# Fitting a minibinder to a MULE transposase domain

Oily side chains gain from being buried together, while polar groups give up their water at a cost unless they find new partners. A binder has to settle both accounts on this site in a MULE transposase domain-containing protein from Harpellales, where hydrophobic helix and strand surfaces mingle with polar and charged groups. Every structure and binding outcome here is computed, not measured.

The target: MFESVCNEMKILTNDKSTYIVDYFSKFGNIKALITLKCMLSNISSAKSLHLDSTFKIDKANYPVIVAGVSDINRYFIHMALAVVSLDNKHSYAWLLETMLKELQNFNLLFNIKNIVADGAQQISNAIKKVLPLASRTNC

The starting binder, 90 residues long: DKETEEEFLKSENDPGPVMKVKIRKFDDYYDADLSLKREDEDEDEKVSRFRLEIPLSFASKRELKLIILLLASNFGLRNSDNVEFEFPDN

Modelled complex:
Amino acid sequence: MFESVCNEMKILTNDKSTYIVDYFSKFGNIKALITLKCMLSNISSAKSLHLDSTFKIDKANYPVIVAGVSDINRYFIHMALAVVSLDNKHSYAWLLETMLKELQNFNLLFNIKNIVADGAQQISNAIKKVLPLASRTNC
Amino acid sequence: DKETEEEFLKSENDPGPVMKVKIRKFDDYYDADLSLKREDEDEDEKVSRFRLEIPLSFASKRELKLIILLLASNFGLRNSDNVEFEFPDN
């Protein structure tokens, strides 16, 4: 089911269609990056990149990672979301690498030098690996 | 022993979990209220509840269904027919 849905949504039909940038599925470990082109284009007005993991459930953690940017007025603007089976450094690194590759594919420049996220170590480790020149701000 | 054998036999007849999804639309996101229902041997149903904010304000109904099916696969659902959607009126 996961792979069949991802393959159906991988086809970019227009700039406003939600699509899957890429996915990973091995040994029950899943990752999918979901966006649309006009959301990715929000990077062009950005000062900071925000990463946040959202869990609003009774007894189980099912991580959804939200990537967004803040503009010069510090309004938060969504760029993408990821569905992952594990909230760990590998998932955050994969998200960042996959998003950067797609920005490059669309000739959208990534000039962000500051990453805003919770103080979770898995996020810091991923940023150090993928964006070693970026600074970190805890929110 | 007998308890293990009974659990094995029931698992072969288990149709898998059923998920109900209620979608509410807000200005900048969708709210998904998910309930995962499993039948067990004690006649008591086990229900797990999840609430997600989906920041895809431009997503179509079809796109939202597909995204929720991705989440459902993470919860162990085997068949999309076991996911029931309720969208807002209008």

The binder meets the target mainly through its second helix, its third strand and the loop between them. Each variant mutates the working design, meaning the best binder so far.

1. Are Glu12 to Leu, Val47 to Leu and Leu56 to Arg beneficial, detrimental or neutral? Neutral, by prediction. Binder positions 12 and 47 make no steady contact before or after. Loop residue 56 loses the target's Met39, but the pose shifts and the binder's Phe58 reaches the target's Ala80 and Leu81, perhaps compensating. The starting design stays.

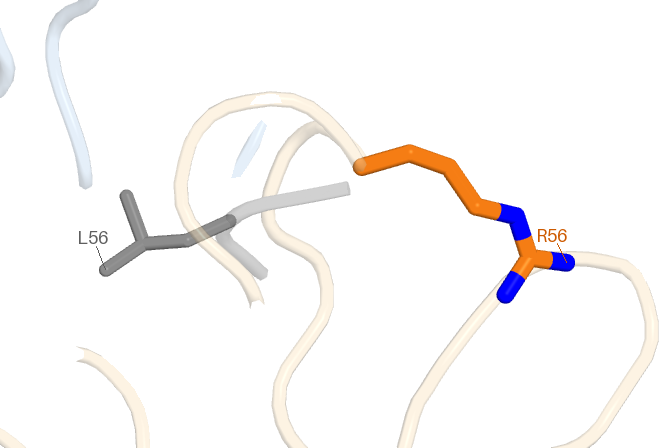
Leu56 to Arg, with the old binder laid onto the new pose, old side chain gray and new orange; target residues, blue in these close-ups, are too distant to appear. Only one of the repeated predictions is pictured each time, with dashes for its possible hydrogen bonds; some don't hold up in repeat predictions, and the text doesn't count them.

2. True or false: Asn74 to Ala weakens predicted binding. False; it improves greatly. This second-helix position keeps the target's Ile30 and Ser85 but gives up a hydrogen bond to its Val84 backbone. The binder's Phe58 gains the target's Ile34 and Thr35, plus a backbone hydrogen bond to Thr18, while binder Leu56 and Phe75 each lose a partner. A smaller side chain may let the helix settle better. This becomes the working design.

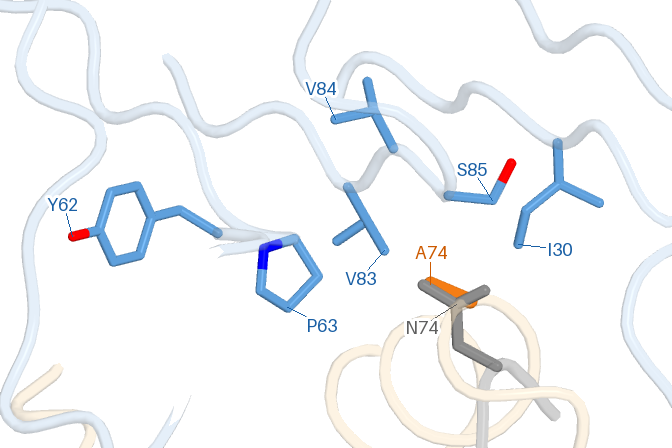
Asn74 to Ala, near the target's Ile30, Val84 and Ser85.

3. Is predicted binding better after Arg49 to Glu, Phe50 to Glu and Glu63 to Tyr? No, it is far worse. On the binder's strand, position 49 loses its faint contact and Glu50 brings charge against the target's Phe55, Lys56 and Ile57. In the helix, Tyr63 reaches the target's Met9 but forfeits the glutamate's hydrogen bonds to Thr18, a plausible cost.

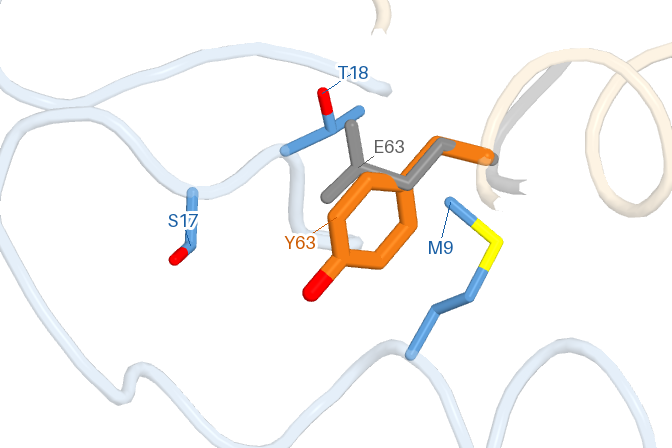
Glu63 to Tyr, with the target's Met9, Ser17 and Thr18.

4. Do Thr4 to Ser, Glu5 to Arg and Phe50 to Leu help, hurt or do nothing? They hurt the prediction badly, leaving no reliable pose. The first two sit in the binder's first helix beside the target's Phe27, while Phe50 rests on its Ile57. Those contacts don't reveal which mutation matters.

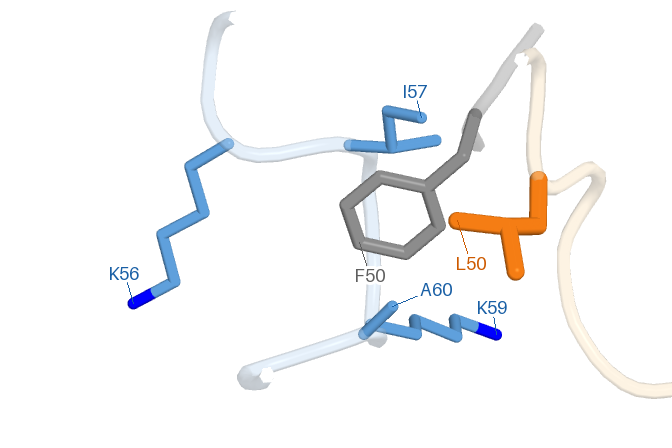
Phe50 to Leu, near the target's Lys56 and Ile57.

5. True or false: Ile54 to Val, Leu71 to Tyr and Ala74 to Thr lower predicted affinity. True, sharply, and the binder cannot be placed with confidence. Binder Ile54 only grazes the target, but Leu71 nestles against the target's Pro63, Val64 and Val83. Larger, more polar side chains at 71 and 74 may crowd this face of the helix.

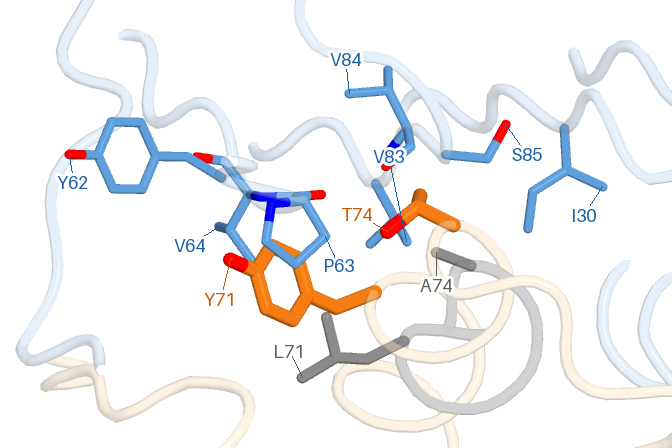
Ala74 to Thr and Leu71 to Tyr, laid onto the earlier pose near the target's Ile30, Val64 and Val83.

6. Do Thr4 to Ala, Lys61 to Glu and Ser73 to Phe improve modelled binding? No, it falls steeply, with no trustworthy pose. Binder Thr4 and Lys61 have little or no target contact, whereas Ser73 lies against the target's Phe2, where a ring might be too bulky.

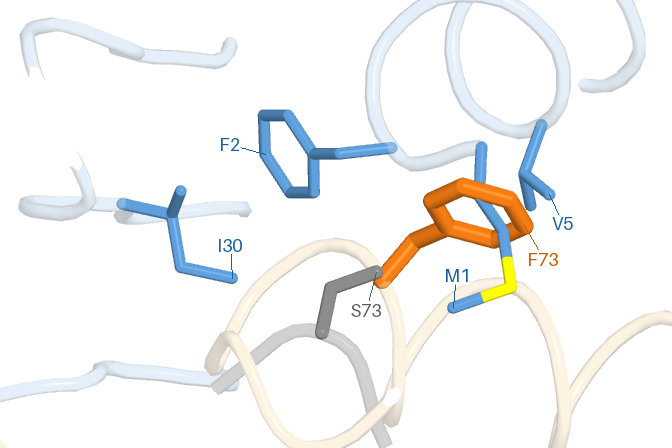
Ser73 to Phe, laid onto the earlier pose beside the target's Met1 and Phe2.

7. How would you rate Phe50 to Arg, Leu70 to Thr and Phe75 to Met? Strongly detrimental in the prediction, which finds no dependable pose. Binder Phe50 and Phe75 cover the target's Ile57 and Pro63, and Leu70 sits among its Phe2, Val5, Ile34 and Val83. A short, polar threonine probably suits that oily cluster poorly.

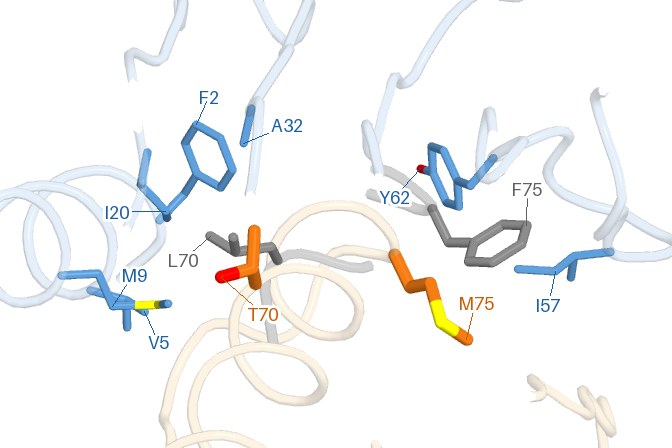
Leu70 to Thr and Phe75 to Met, with the target's Phe2, Val5 and Ile57.

8. True or false: Arg49 to Lys, Arg51 to Ala and Leu70 to Val reduce predicted binding. True, by a wide margin, and the pose is uncertain. Both binder arginines merely brush the target. Valine keeps position 70 hydrophobic, so leucine's reach may matter too, though the mutation is not tested alone.

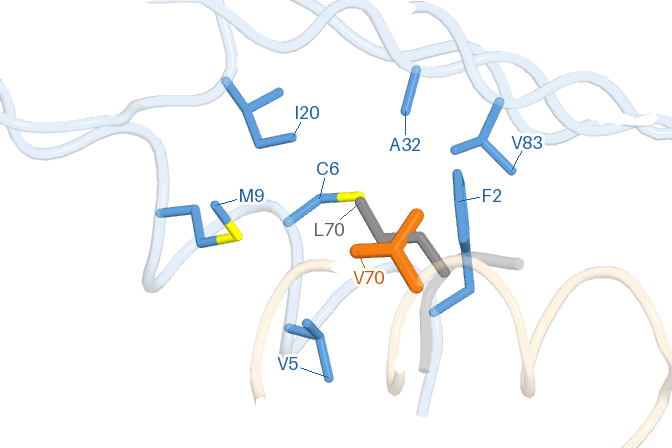
Leu70 to Val, among the target's Phe2, Val5 and Val83.

9. Is computed binding better with Phe50 to Gly, Arg51 to Glu and Leu71 to Ile? Better, yes. Binder Gly50 and Glu51 hardly touch the target. Ile71 keeps the target's Val64 and Val83 and trades Pro63 for Phe55, while binder Leu34 and Ser48 gain the target's Phe55 and Ile57. Repacking around that target loop may explain the gain, and all three mutations join the working design.

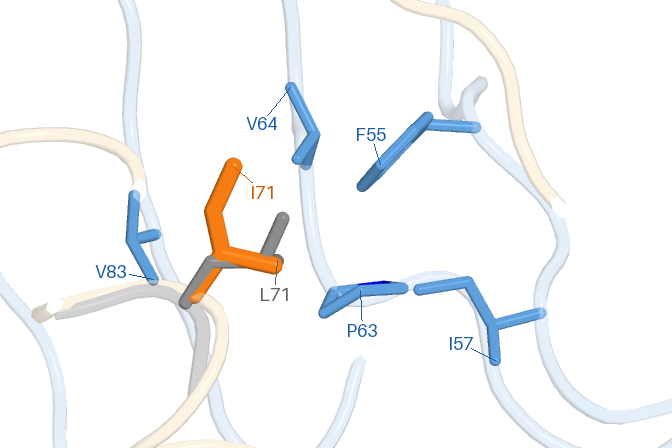
Leu71 to Ile, near the target's Phe55, Val64 and Val83.

10. Beneficial, detrimental or neutral: Leu34 to Asn, Phe58 to Glu and Ala59 to Ile? Highly detrimental, as modelled, with no convincing pose. Binder Ala59 is peripheral, but Leu34 covers the target's Phe55 and Ile57, and Phe58 spans its Ile34, Thr35, Leu36, Ala80 and Leu81. Polar replacements likely undermine both hydrophobic patches.

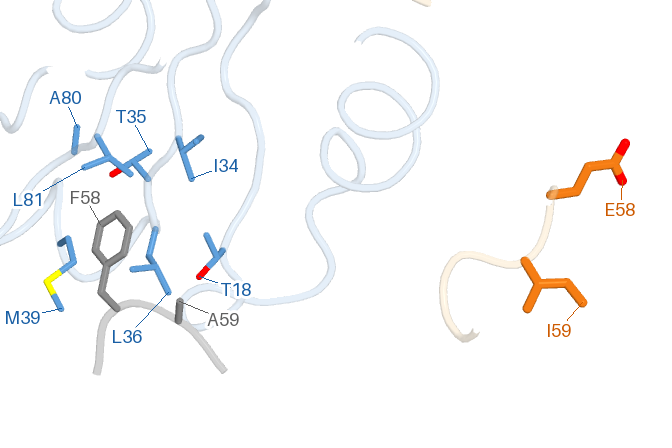
Phe58 to Glu and Ala59 to Ile, laid onto the earlier pose near the target's Thr18, Ile34 and Leu81.

11. True or false: Ile54 to Gly, Leu70 to Pro and Leu77 to Tyr impair predicted binding. True, severely, and no firm pose emerges. Binder Leu77 only skims the target's Met1, but glycine removes the side chain touching its Leu81. Proline at 70 probably both distorts the helix and underfills the oily cluster.

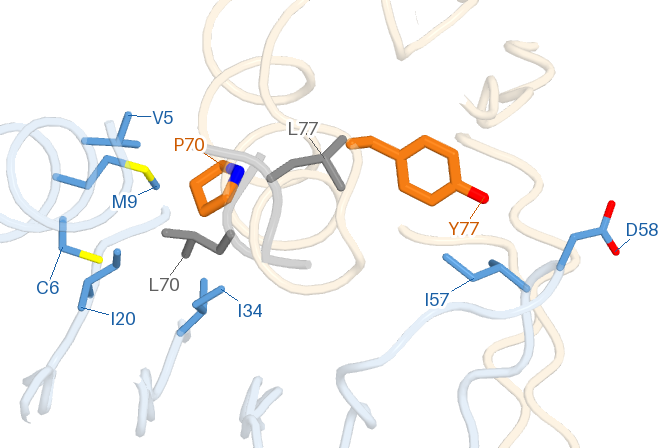
Leu70 to Pro and Leu77 to Tyr, with the target's Val5, Ile34 and Ile57.

12. Does Ser57 to Tyr improve predicted affinity? No, it is much worse. The loop serine lightly touches the target's Leu36 and Met39. Tyrosine lies against Leu36, and its backbone takes over the hydrogen bond to the target's Thr18 from binder Phe58. The pose shifts, and binder Leu34 and Ser48 lose the target's Phe55 and Ile57. Local gains seem to cost the wider fit.

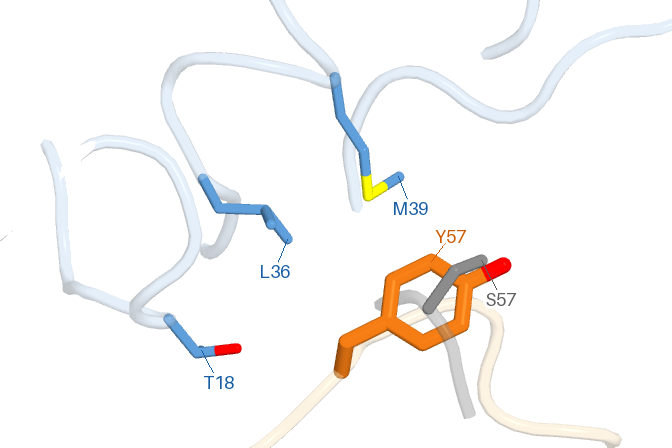
Ser57 to Tyr, with the target's Thr18, Leu36 and Met39.

13. Which label fits Ala72 to Arg, Phe75 to Thr and Arg78 to Glu? Detrimental, heavily so in the prediction, and the placement is unreliable. Binder Ala72 and Arg78 just graze the target's Met1. Phe75 covers its Ile57 and Pro63, which threonine may be too small and polar to do.

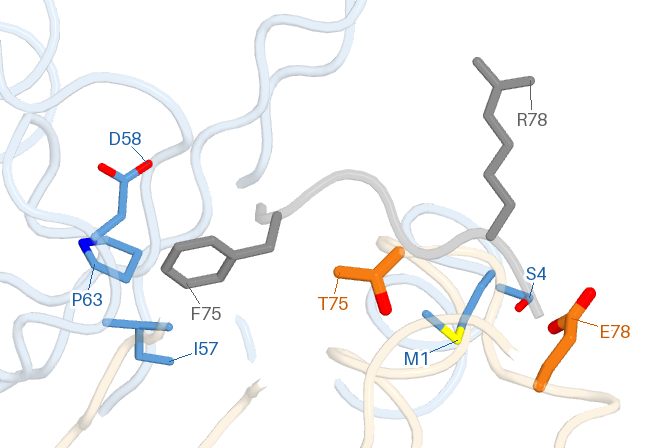
Phe75 to Thr and Arg78 to Glu, laid onto the earlier pose near the target's Met1, Ile57 and Pro63.

14. True or false: Leu52 to Arg, Pro55 to Val and Leu77 to Ile weaken modelled binding. True, greatly. Position 77 stays marginal, but the binder's strand loosens its hold on the target's Phe55 and His78, and binder Phe58 loses the target's Thr18 and Ile34. A new salt bridge from binder Arg38 to target Asp58 apparently cannot make up for this.

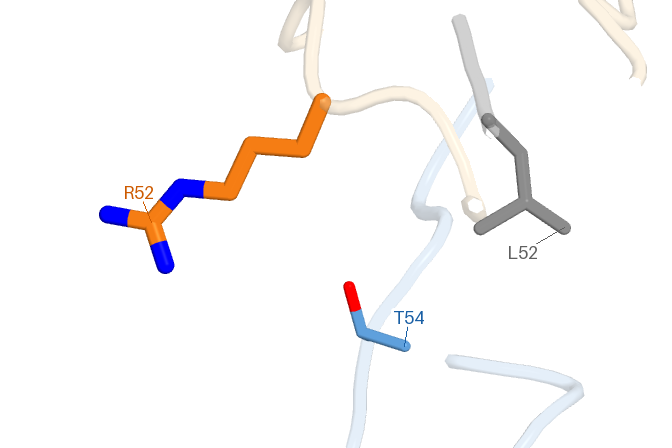
Leu52 to Arg near the target's Thr54, with the old binder laid onto the new pose.

15. Is predicted binding better after Glu53 to His, Ala74 to Phe and Arg78 to Ile? No, far worse. Binder positions 53 and 78 remain marginal. Phe74 extends beyond the target's Ile30 to Tyr62, Val83, Val84 and Ser85, yet binder Leu70 loses Val83 and Phe75 loses the target's Pro63. The ring may wedge its neighbors away.

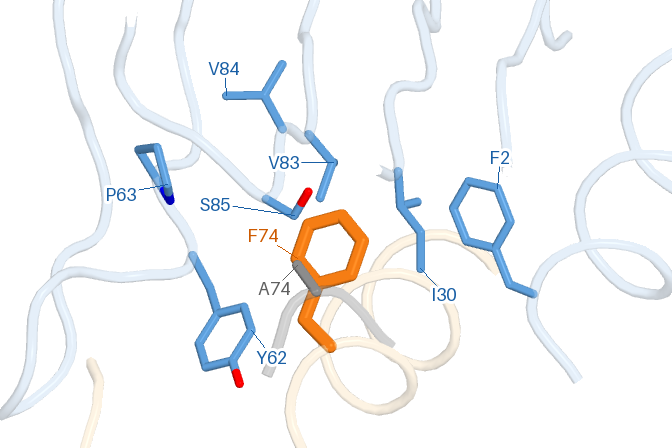
Ala74 to Phe, among the target's Ile30, Tyr62 and Val83.

16. Do Glu53 to Phe, Leu66 to Lys and Phe75 to Leu help, hurt or do nothing? They help predicted binding. Binder Phe53 still only brushes the target's His78, and Leu75 retains its Ile57 and Pro63. Lys66 keeps the target's Val5 and Met9 and takes over the salt bridge to Glu8 from binder Arg62. Lysine's oily stem and charged tip plausibly suit this mixed spot, though no mutation is isolated. All three enter the working design.

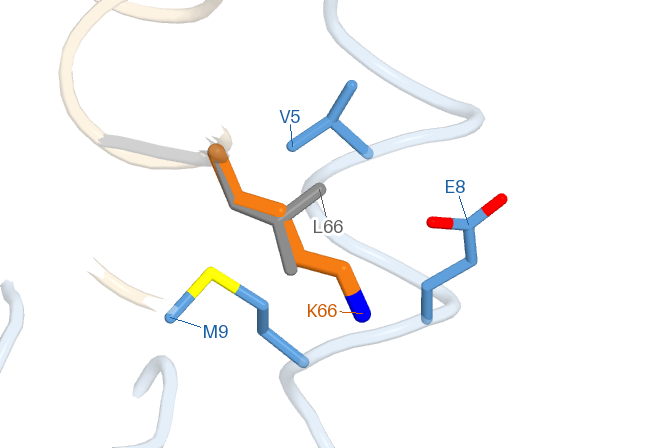
Leu66 to Lys, with the target's Val5, Glu8 and Met9.

17. True or false: Glu5 to Arg, Ser57 to Tyr and Ser73 to Phe lower predicted affinity. True, substantially. Binder position 5 makes no steady contact, and Phe73 adds the target's Met1 to Phe2. As in variant 12, Tyr57 takes the hydrogen bond to the target's Thr18 and the pose shifts. Binder Phe58 also loses the target's Ile34 and Thr35, so the tyrosine is again a likely cause.

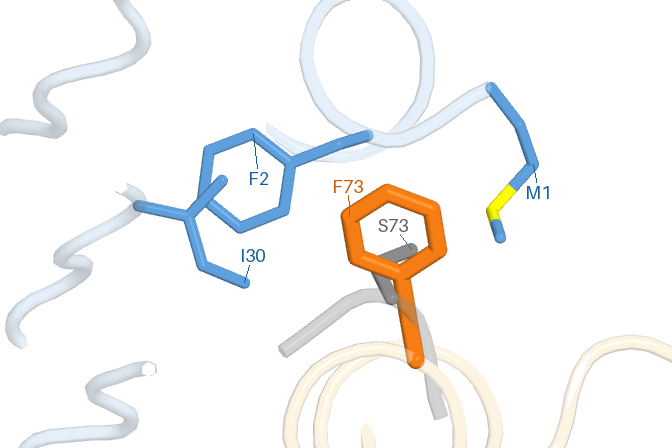
Ser73 to Phe, with the target's Met1, Phe2 and Ile30.

The best design overall is variant 16, which carries the mutations of variants 2 and 9 too. It has a confidently modelled interface and is predicted to bind far better than the start.

Its sequence: DKETEEEFLKSENDPGPVMKVKIRKFDDYYDADLSLKREDEDEDEKVSRGELFIPLSFASKRELKKIILLIASALGLRNSDNVEFEFPDN

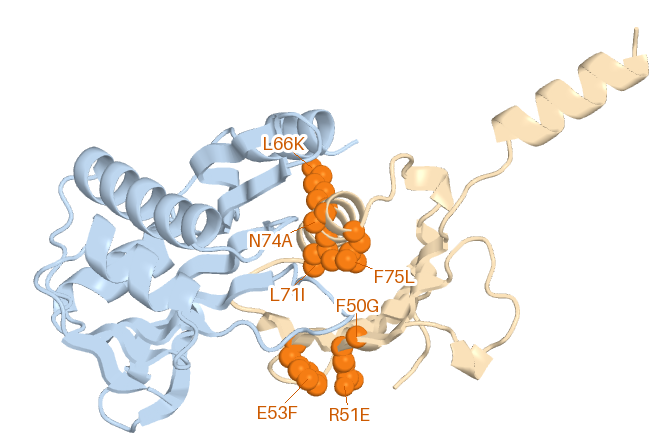
The final complex, target pale blue and binder pale orange, with side chains that differ from the start as orange spheres.

The predictions favor a closely fitted hydrophobic helix face: Leu70 against the target's Phe2, Val5, Ile34 and Val83, Ile71 against its Val64 and Val83, and Leu75 against its Ile57 and Pro63. Beside these, a small Ala74 gives the one gain traced to a single mutation. The binder's loop does best with Phe58 over the target's Ile34 and Leu81, and its strands with Leu34, Leu52 and Pro55 on the target's Ile57, Phe55 and His78. Polar groups fit where they have partners: binder Glu63 with target Thr18, and Lys66 with target Glu8.

The clearest thing to avoid is tyrosine at binder position 57. With less certainty, since these mutations come in groups, the predictions also disfavor bulk at 73 and 74, anything shorter than leucine at 70, and polar side chains at 34, 52, 58 and 75.